# Side-chain changes in a minibinder against a bacterial NADPH-dependent oxidoreductase

The site on this bacterial NADPH-dependent oxidoreductase poses a mixed chemical problem. It consists mostly of loops, in which long, positively charged side chains lie alongside histidines, serines, a tyrosine and a run of glycines. A binder has to accommodate both flexible charges and stretches that offer little besides backbone. The starting design is a 63-residue minibinder with three helices.

Target sequence: MPSPLLILTASHNRNLQLAERVLAASRTAGLSASVLDLTALALSFYTSRGEAQGPGADFERLHQAMAEAGGLWICAPEYNGGIPPSLTNAIAWLSRAAEDFRSLFNGKPVALATHSGGGGQKVLSALRIQFSHLGCIVLGRELLSHSRKPANPDTITAMVTQMQHLMGAGLGH

Starting binder sequence: SKFTDKEMNAYVADDEVFDEIVAEAEPIVDEIVAEHGLDNEQREELAEEIFDVVAIEKMEAAQ

This is the structural model for those sequences.
Amino acid sequence: MPSPLLILTASHNRNLQLAERVLAASRTAGLSASVLDLTALALSFYTSRGEAQGPGADFERLHQAMAEAGGLWICAPEYNGGIPPSLTNAIAWLSRAAEDFRSLFNGKPVALATHSGGGGQKVLSALRIQFSHLGCIVLGRELLSHSRKPANPDTITAMVTQMQHLMGAGLGH
Amino acid sequence: SKFTDKEMNAYVADDEVFDEIVAEAEPIVDEIVAEHGLDNEQREELAEEIFDVVAIEKMEAAQ
Repeated sequence: MPSPLLILTASHNRNLQLAERVLAASRTAGLSASVLDLTALALSFYTSRGEAQGPGADFERLHQAMAEAGGLWICAPEYNGGIPPSLTNAIAWLSRAAEDFRSLFNGKPVALATHSGGGGQKVLSALRIQFSHLGCIVLGRELLSHSRKPANPDTITAMVTQMQHLMGAGLGH
Repeated sequence: SKFTDKEMNAYVADDEVFDEIVAEAEPIVDEIVAEHGLDNEQREELAEEIFDVVAIEKMEAAQ
């Protein structure tokens, strides 16, 4: 099976709905995709002191999804001007899965999206820095959504097409 | 409301108008969150409501 797009949502309401819109657009484009809600995962809070106690019951599910993914799509709210803890905690554990902290990220195309009641620009900037540091190929185009100015479906389609292209450069791999 | 959803959506479609409403709404949202101890999800829902309040006020002033 081709490596799927993994769509991660860091909240269970509006960003889950945005993730579902991306899933629908991916299916229409013939791109294999799935949604994983990070807020539904039983992950321990990461600290270096607590690392020996392990990442929690649902880490292997997250790890498997990340390992199989040919590309990522991040849907995150803007909490306190930044990345929500559900996502930063997941990244912390994933970066410890192997000696190379980039092992689950490096070379993967990543699309960034937010549904925010405010502007959302701060979380998108923080996400770009984070995923670039992890070695991802981050799409230049970003997806903003608000209830009064929902994500443009043409933009979603264009970004899905670009993700297909980037993921297809490794097609069959 | 004196304005339909279509009218509100059309008014805020302009990026400068949208950004202005967000900027005006943000300190109002911050104060209510701080005063009532709202969590992050409650903050997001409040932000939607205050956006509409500010948008309506601006649309009324433009008439």

All structures here are computed, and the changes in binding reflect a model's assessment of each interface rather than measurements. Each variant is made from, and compared with, the best design so far, called the working design. Mutated positions always belong to the binder.

## 1. A to Q at position 13

The variant with A to Q at position 13 has a predicted affinity similar to that of the working design. In helix 1, A13 hydrogen bonds through its backbone to target K149. Glutamine keeps that bond and adds one to the backbone of target R148. The addition brings no evident benefit, and alanine stays.

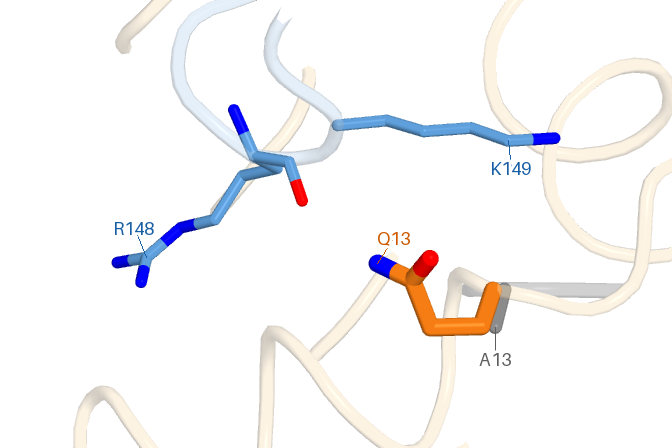
A to Q at position 13 beside target R148 and K149, with the old side chain gray, the new one orange and target residues blue. Each close-up shows one of several predicted models, with close polar atoms joined by dashes; the discussion ignores those that don't recur across predictions.

## 2. F to L at position 18 and E to Y at position 48

As far as binding goes, F to L at position 18 with E to Y at position 48 is predicted to be detrimental. F18, in helix 2, lies against target H146 and K149, whereas the smaller leucine reaches only K149. E48, in helix 3, rests against target R14 and hydrogen bonds to H115 and S147. Tyrosine spreads across more of these loops, keeping the H115 bond and trading the S147 bond for bonds to the S116 and G117 backbone. Either mutation could carry the cost, and neither is kept.

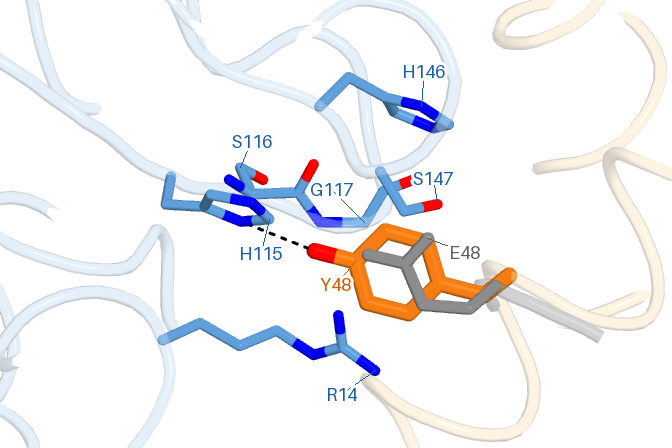
E to Y at position 48, with target R14, H115, S116, G117, H146 and S147.

## 3. E to G at position 45 and E to K at position 48

Together, E to G at position 45 and E to K at position 48 push predicted binding downward. Glycine removes the salt bridge from binder E45 to target R14. Lysine loses the hydrogen bonds of E48 and brings a positive charge close to that same arginine. Replacing attraction with repulsion is a plausible cause, although glycine may also weaken helix 3. Binder V22 gains contact with target G119, but the pair is discarded.

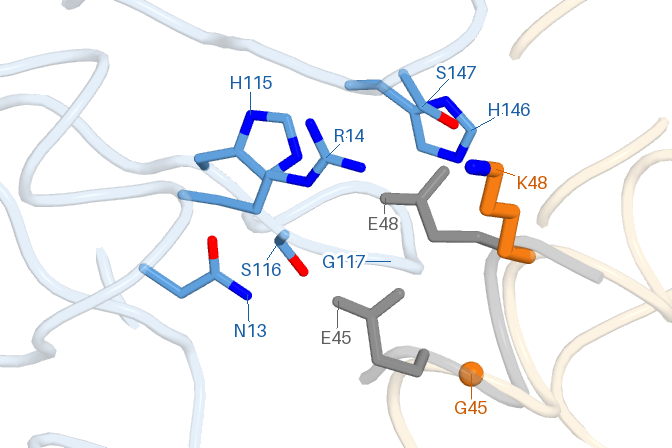
E to G at position 45 and E to K at position 48, near target N13, R14, H115 and S147.

## 4. D to S at position 5 and D to Q at position 15

With D to S at position 5 and D to Q at position 15, expected affinity is about the same. D5 in helix 1 and D15 in helix 2 form salt bridges with target R148 and K149, respectively. Each bridge becomes a hydrogen bond to the same partner, suggesting that neutral polar groups can serve here. The working design retains both aspartates.

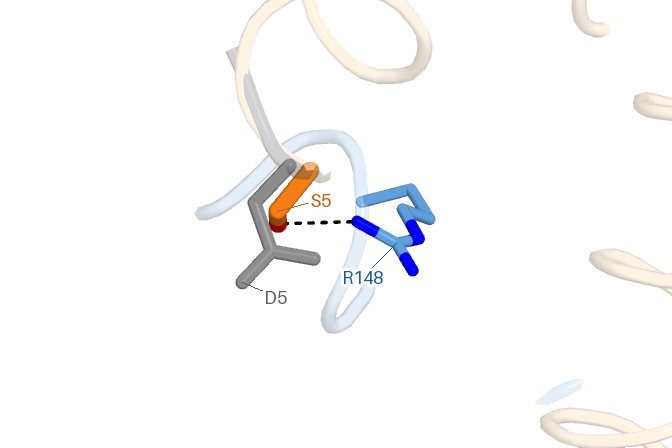
D to S at position 5, next to target R148.

## 5. A to I at position 47

For modelled binding, A to I at position 47 is detrimental. Both residues sit against target G117 from helix 3, so the larger side chain finds no new partner. The contacts alone do not explain the loss, though a branched group may fit poorly so close to the target backbone. Alanine remains.

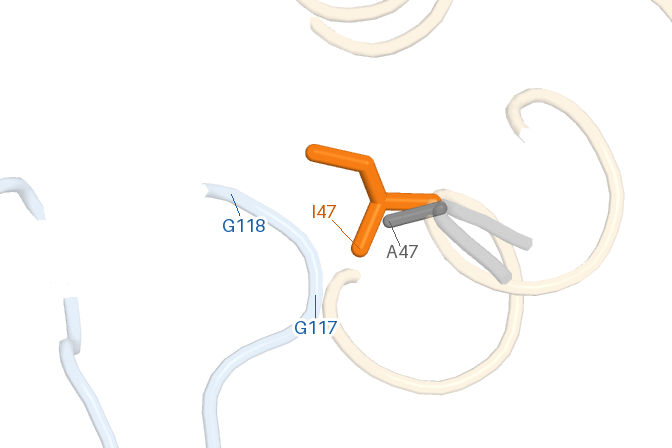
A to I at position 47, facing target G117 and G118.

## 6. N to P at position 40

Changing N to P at position 40 moves predicted binding upward. Proline, like the asparagine before it, leans on target Y79. Its nonpolar ring may suit the tyrosine better, and its restricted backbone may steady the start of helix 3, where proline is generally well tolerated. Both explanations are inferences, since the contact partner is unchanged. This variant becomes the working design.

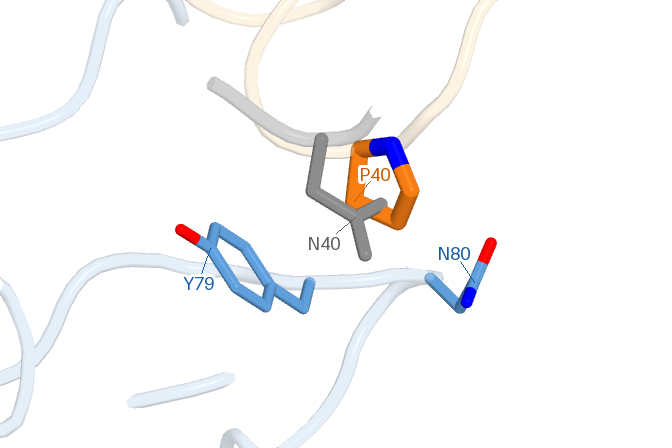
N to P at position 40, with target Y79 and N80.

## 7. E to L at position 48 and F to S at position 51

The variant combining E to L at position 48 with F to S at position 51 has a much lower predicted affinity. Leucine touches target G117, H146 and S147 but cannot make the glutamate's hydrogen bonds to H115 and S147. One helical turn away, F51 lies against target H146 and R148, while serine only grazes G117 and H146. Polar bonding and aromatic packing disappear together, so their shares of the loss cannot be separated here. Both mutations are dropped.

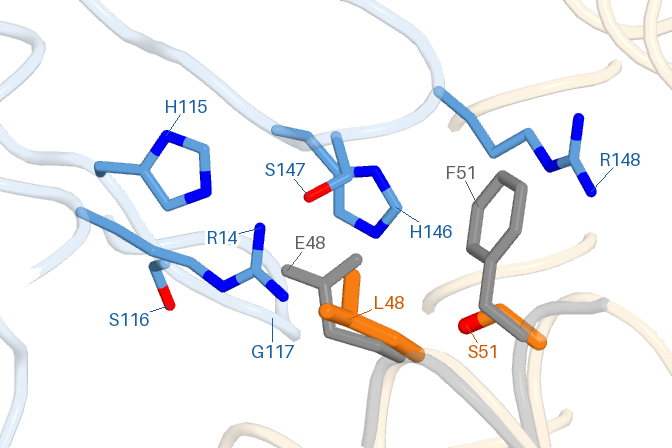
E to L at position 48 and F to S at position 51, near target H115, H146, S147 and R148.

## 8. D to N at position 5 and E to V at position 48

In terms of binding, D to N at position 5 with E to V at position 48 is computed to be detrimental. Asparagine hydrogen bonds to target R148 in place of the salt bridge. Valine touches only target S147 and makes neither of the E48 hydrogen bonds. Binder E45 also loses its bridge to target R14, while binder E44 gains contact with S116. Because a neutral polar residue at position 5 is tolerated in variant 4, valine is the likelier cause. The pair is not retained.

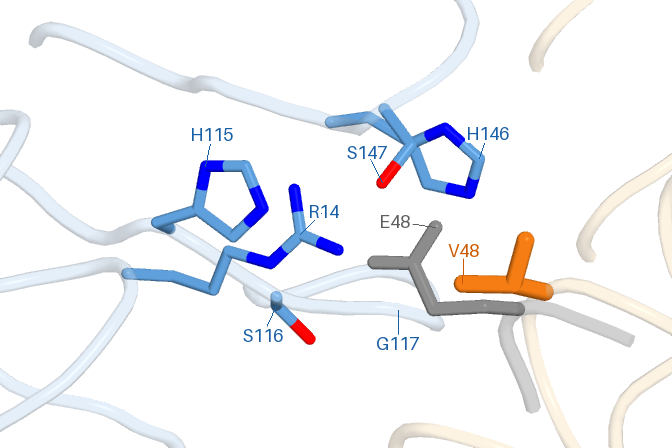
E to V at position 48, with target R14, H115, G117 and S147.

## 9. E to K at position 44 and A to G at position 47

E to K at position 44 and A to G at position 47 together drive predicted binding sharply downward. E44, in helix 3, hydrogen bonds to the backbone of target G117, but lysine only brushes R14 and G117. Glycine at position 47 nearly loses touch with G117. Binder E45 gives up its bridge to target R14, and binder E48 loses its H115 bond and G117 contact, although binder E41 gains a bond to Y79. A positive charge near R14 and a more flexible helix could both contribute. Neither mutation is carried forward.

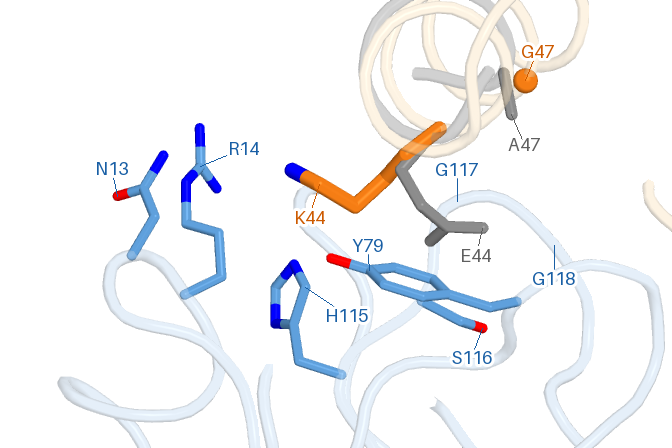
E to K at position 44 and A to G at position 47, near target R14, S116 and G117.

## 10. E to Y at position 48

The variant with only E to Y at position 48 is similar to the working design in predicted affinity. Tyrosine hydrogen bonds to target H115 and the G117 backbone, and contacts R14, S116, H146 and S147 as well. This broad fit apparently offsets the lost charge and S147 bond. The result points to the leucine at position 18 as the liability in variant 2, although that variant lacks P40. Glutamate stays.

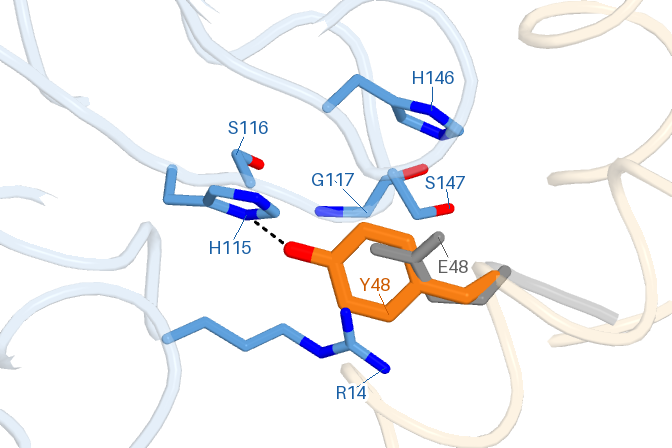
E to Y at position 48, among target R14, H115, S116, G117, H146 and S147.

## 11. E to D at position 26

As far as the target is concerned, E to D at position 26 is predicted to be neutral. This helix 2 position makes no lasting target contact with either acid. Elsewhere, binder E44 gains contact and a hydrogen bond with target S116, to no apparent advantage. The working design is unchanged.

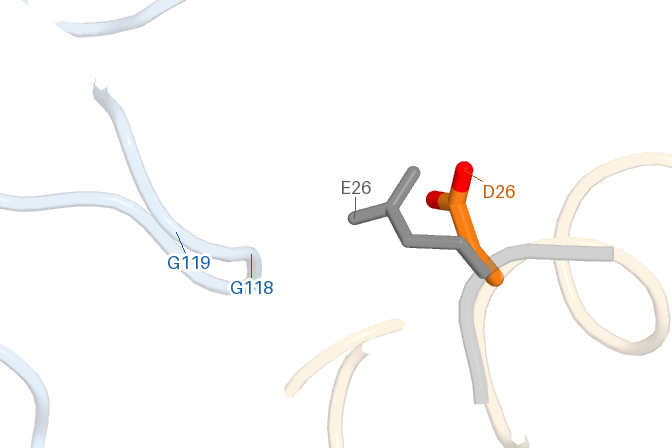
E to D at position 26, with target G118 and G119.

## 12. E to W at position 26 and E to D at position 41

Combining E to W at position 26 with E to D at position 41 sends expected binding far downward. Tryptophan reaches target G118, and aspartate hydrogen bonds to target Y79, which E41 scarcely touches. Binder R43 gains a bond to target N80, and binder E48 a salt bridge to R14. These gains do not explain the outcome. Bulk against the glycine loop may be unfavorable, but the two mutations are not separated, and both are discarded.

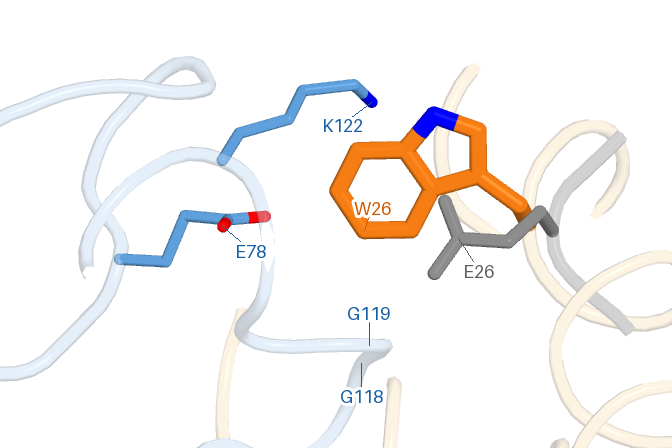
E to W at position 26, near target E78, G118, G119 and K122.

## 13. D to S at position 15

With D to S at position 15, modelled affinity stays about level. Serine replaces the salt bridge to target K149 with a hydrogen bond. As with glutamine in variant 4, a polar partner for the lysine seems sufficient without a full charge. Aspartate is retained.

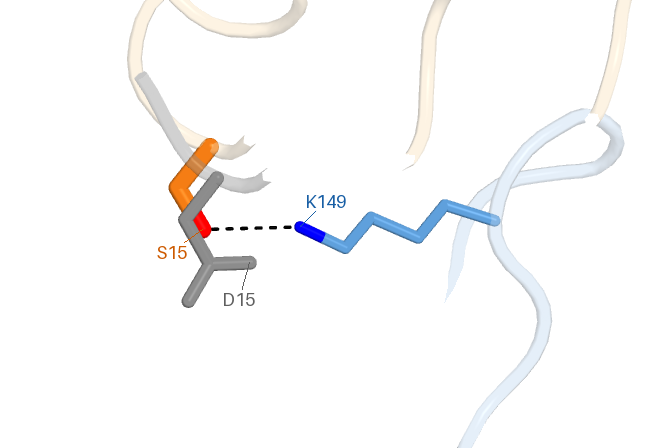
D to S at position 15, beside target K149.

## 14. V to A at position 12 and L to V at position 46

For predicted binding, V to A at position 12 with L to V at position 46 is beneficial. V12, in helix 1, rests on target R148, whereas alanine makes only glancing contact with R148 and K149. Position 46, in helix 3, has no steady contact with the target in either form. Binder E48 gains a salt bridge to target R14, and binder A13 loses its backbone bond to K149. The smaller side chains may let the helices settle differently, but neither can be credited alone. Both enter the working design.

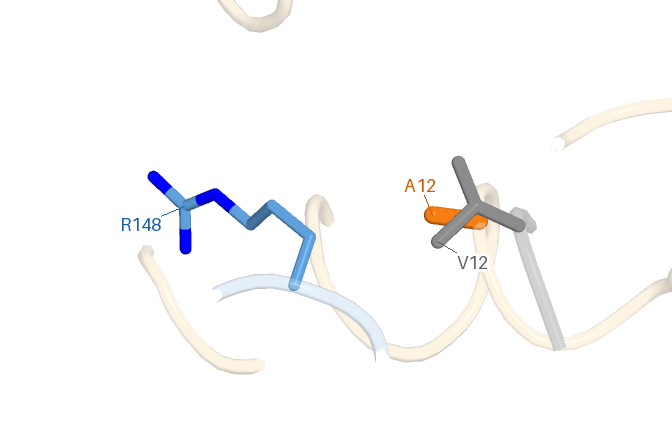
V to A at position 12, beside target R148.

## 15. D to W at position 15

Changing D to W at position 15 pushes computed binding downward. Tryptophan lies against target L144 and K149, and binder A13 recovers its backbone bond to K149, but the salt bridge is gone. Aspartate, glutamine and serine all offer the lysine an oxygen to bond with, and the added nonpolar contact apparently cannot replace it. Aspartate stays.

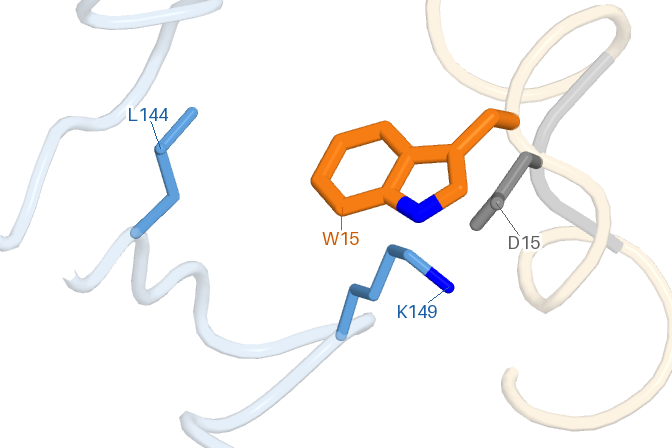
D to W at position 15, with target L144 and K149.

## 16. D to I at position 5 and E to L at position 26

The variant carrying D to I at position 5 and E to L at position 26 has lower predicted affinity. Isoleucine gives up the salt bridge and hardly reaches target R148, and binder N9 also loses its hydrogen bond to that arginine. Leucine at position 26 contacts target G118, as tryptophan does in variant 12. The loss could come from depriving R148 of polar partners, crowding the glycine loop, or both. The pair is dropped.

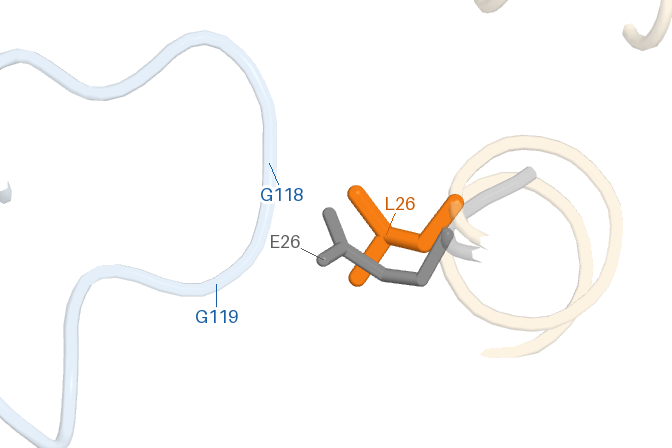
E to L at position 26, near target G118 and G119.

## 17. E to L at position 48

As a single mutation, E to L at position 48 is predicted to be strongly detrimental to binding. The glutamate now forms a salt bridge with target R14, hydrogen bonds to H115 and S147, and touches G117. Leucine keeps only a contact with S147. Since tyrosine is tolerated, the need seems to be for a side chain that can reach into these loops and hydrogen bond there. Leucine could therefore account for much of the loss in variant 7. E48 remains.

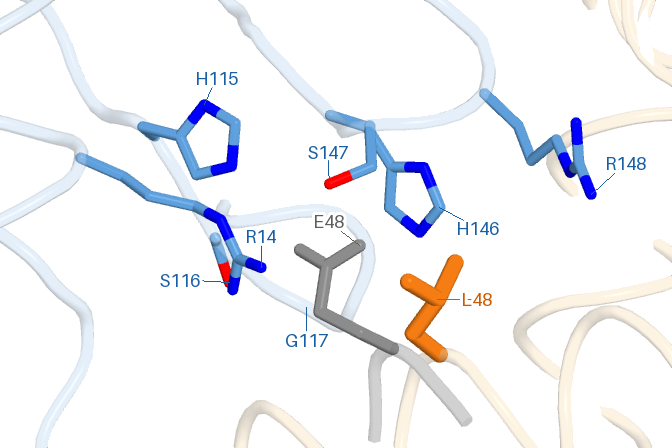
E to L at position 48, with target R14, H115, G117 and S147.

## 18. E to I at position 44

Changing E to I at position 44 moves predicted binding upward. The hydrogen bond to the backbone of target G117 gives way to packing against S116. Nearby, binder E41 now lies against target Y79 and hydrogen bonds to it, and binder E45 gains a bond to target N13. A compact nonpolar residue may seat this part of helix 3 better than the charged glutamate or lysine. The mutation is kept.

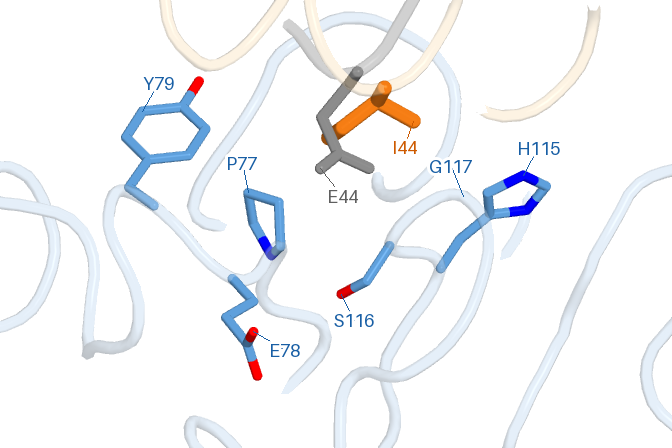
E to I at position 44, near target P77, Y79, S116 and G117.

## What the target wants from a binder

Variant 18 is the best design overall, with a confidently modelled interface and predicted binding far better than at the start. It carries V to A at position 12, N to P at position 40, E to I at position 44 and L to V at position 46.

Final binder sequence: SKFTDKEMNAYAADDEVFDEIVAEAEPIVDEIVAEHGLDPEQRIEVAEEIFDVVAIEKMEAAQ

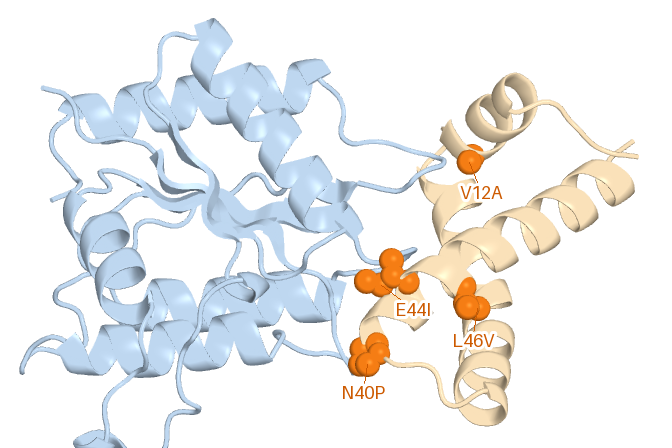
The final complex, with the target pale blue, the binder pale orange and side chains that differ from the start shown as orange spheres.

The predictions favor a hydrogen-bonding side chain at binder position 48, where glutamate engages target R14, H115 and S147, and tyrosine is a tolerated alternative. Binder E45 supplies a second acid for R14. Along the same helix, the preferred residues are proline at position 40 against target Y79, isoleucine at 44 against S116 and alanine at 47 against G117. The smaller residues at positions 12 and 46 are favored as a pair.

Target R148 is met by binder D5, N9 and D52, with M8 alongside, and target K149 by binder D15 and the A13 backbone. Positions 5 and 15 appear to need polarity more than charge. Binder F18 and F51 flank target H146 and seem worth keeping aromatic, although each is changed only alongside another mutation.

The predictions argue against leucine at position 48, isoleucine at 47 and tryptophan at 15. Less certainly, because the evidence comes from paired mutations, they also disfavor valine at 48, lysine near target R14, glycine within helix 3, and large nonpolar residues at positions 5 and 26.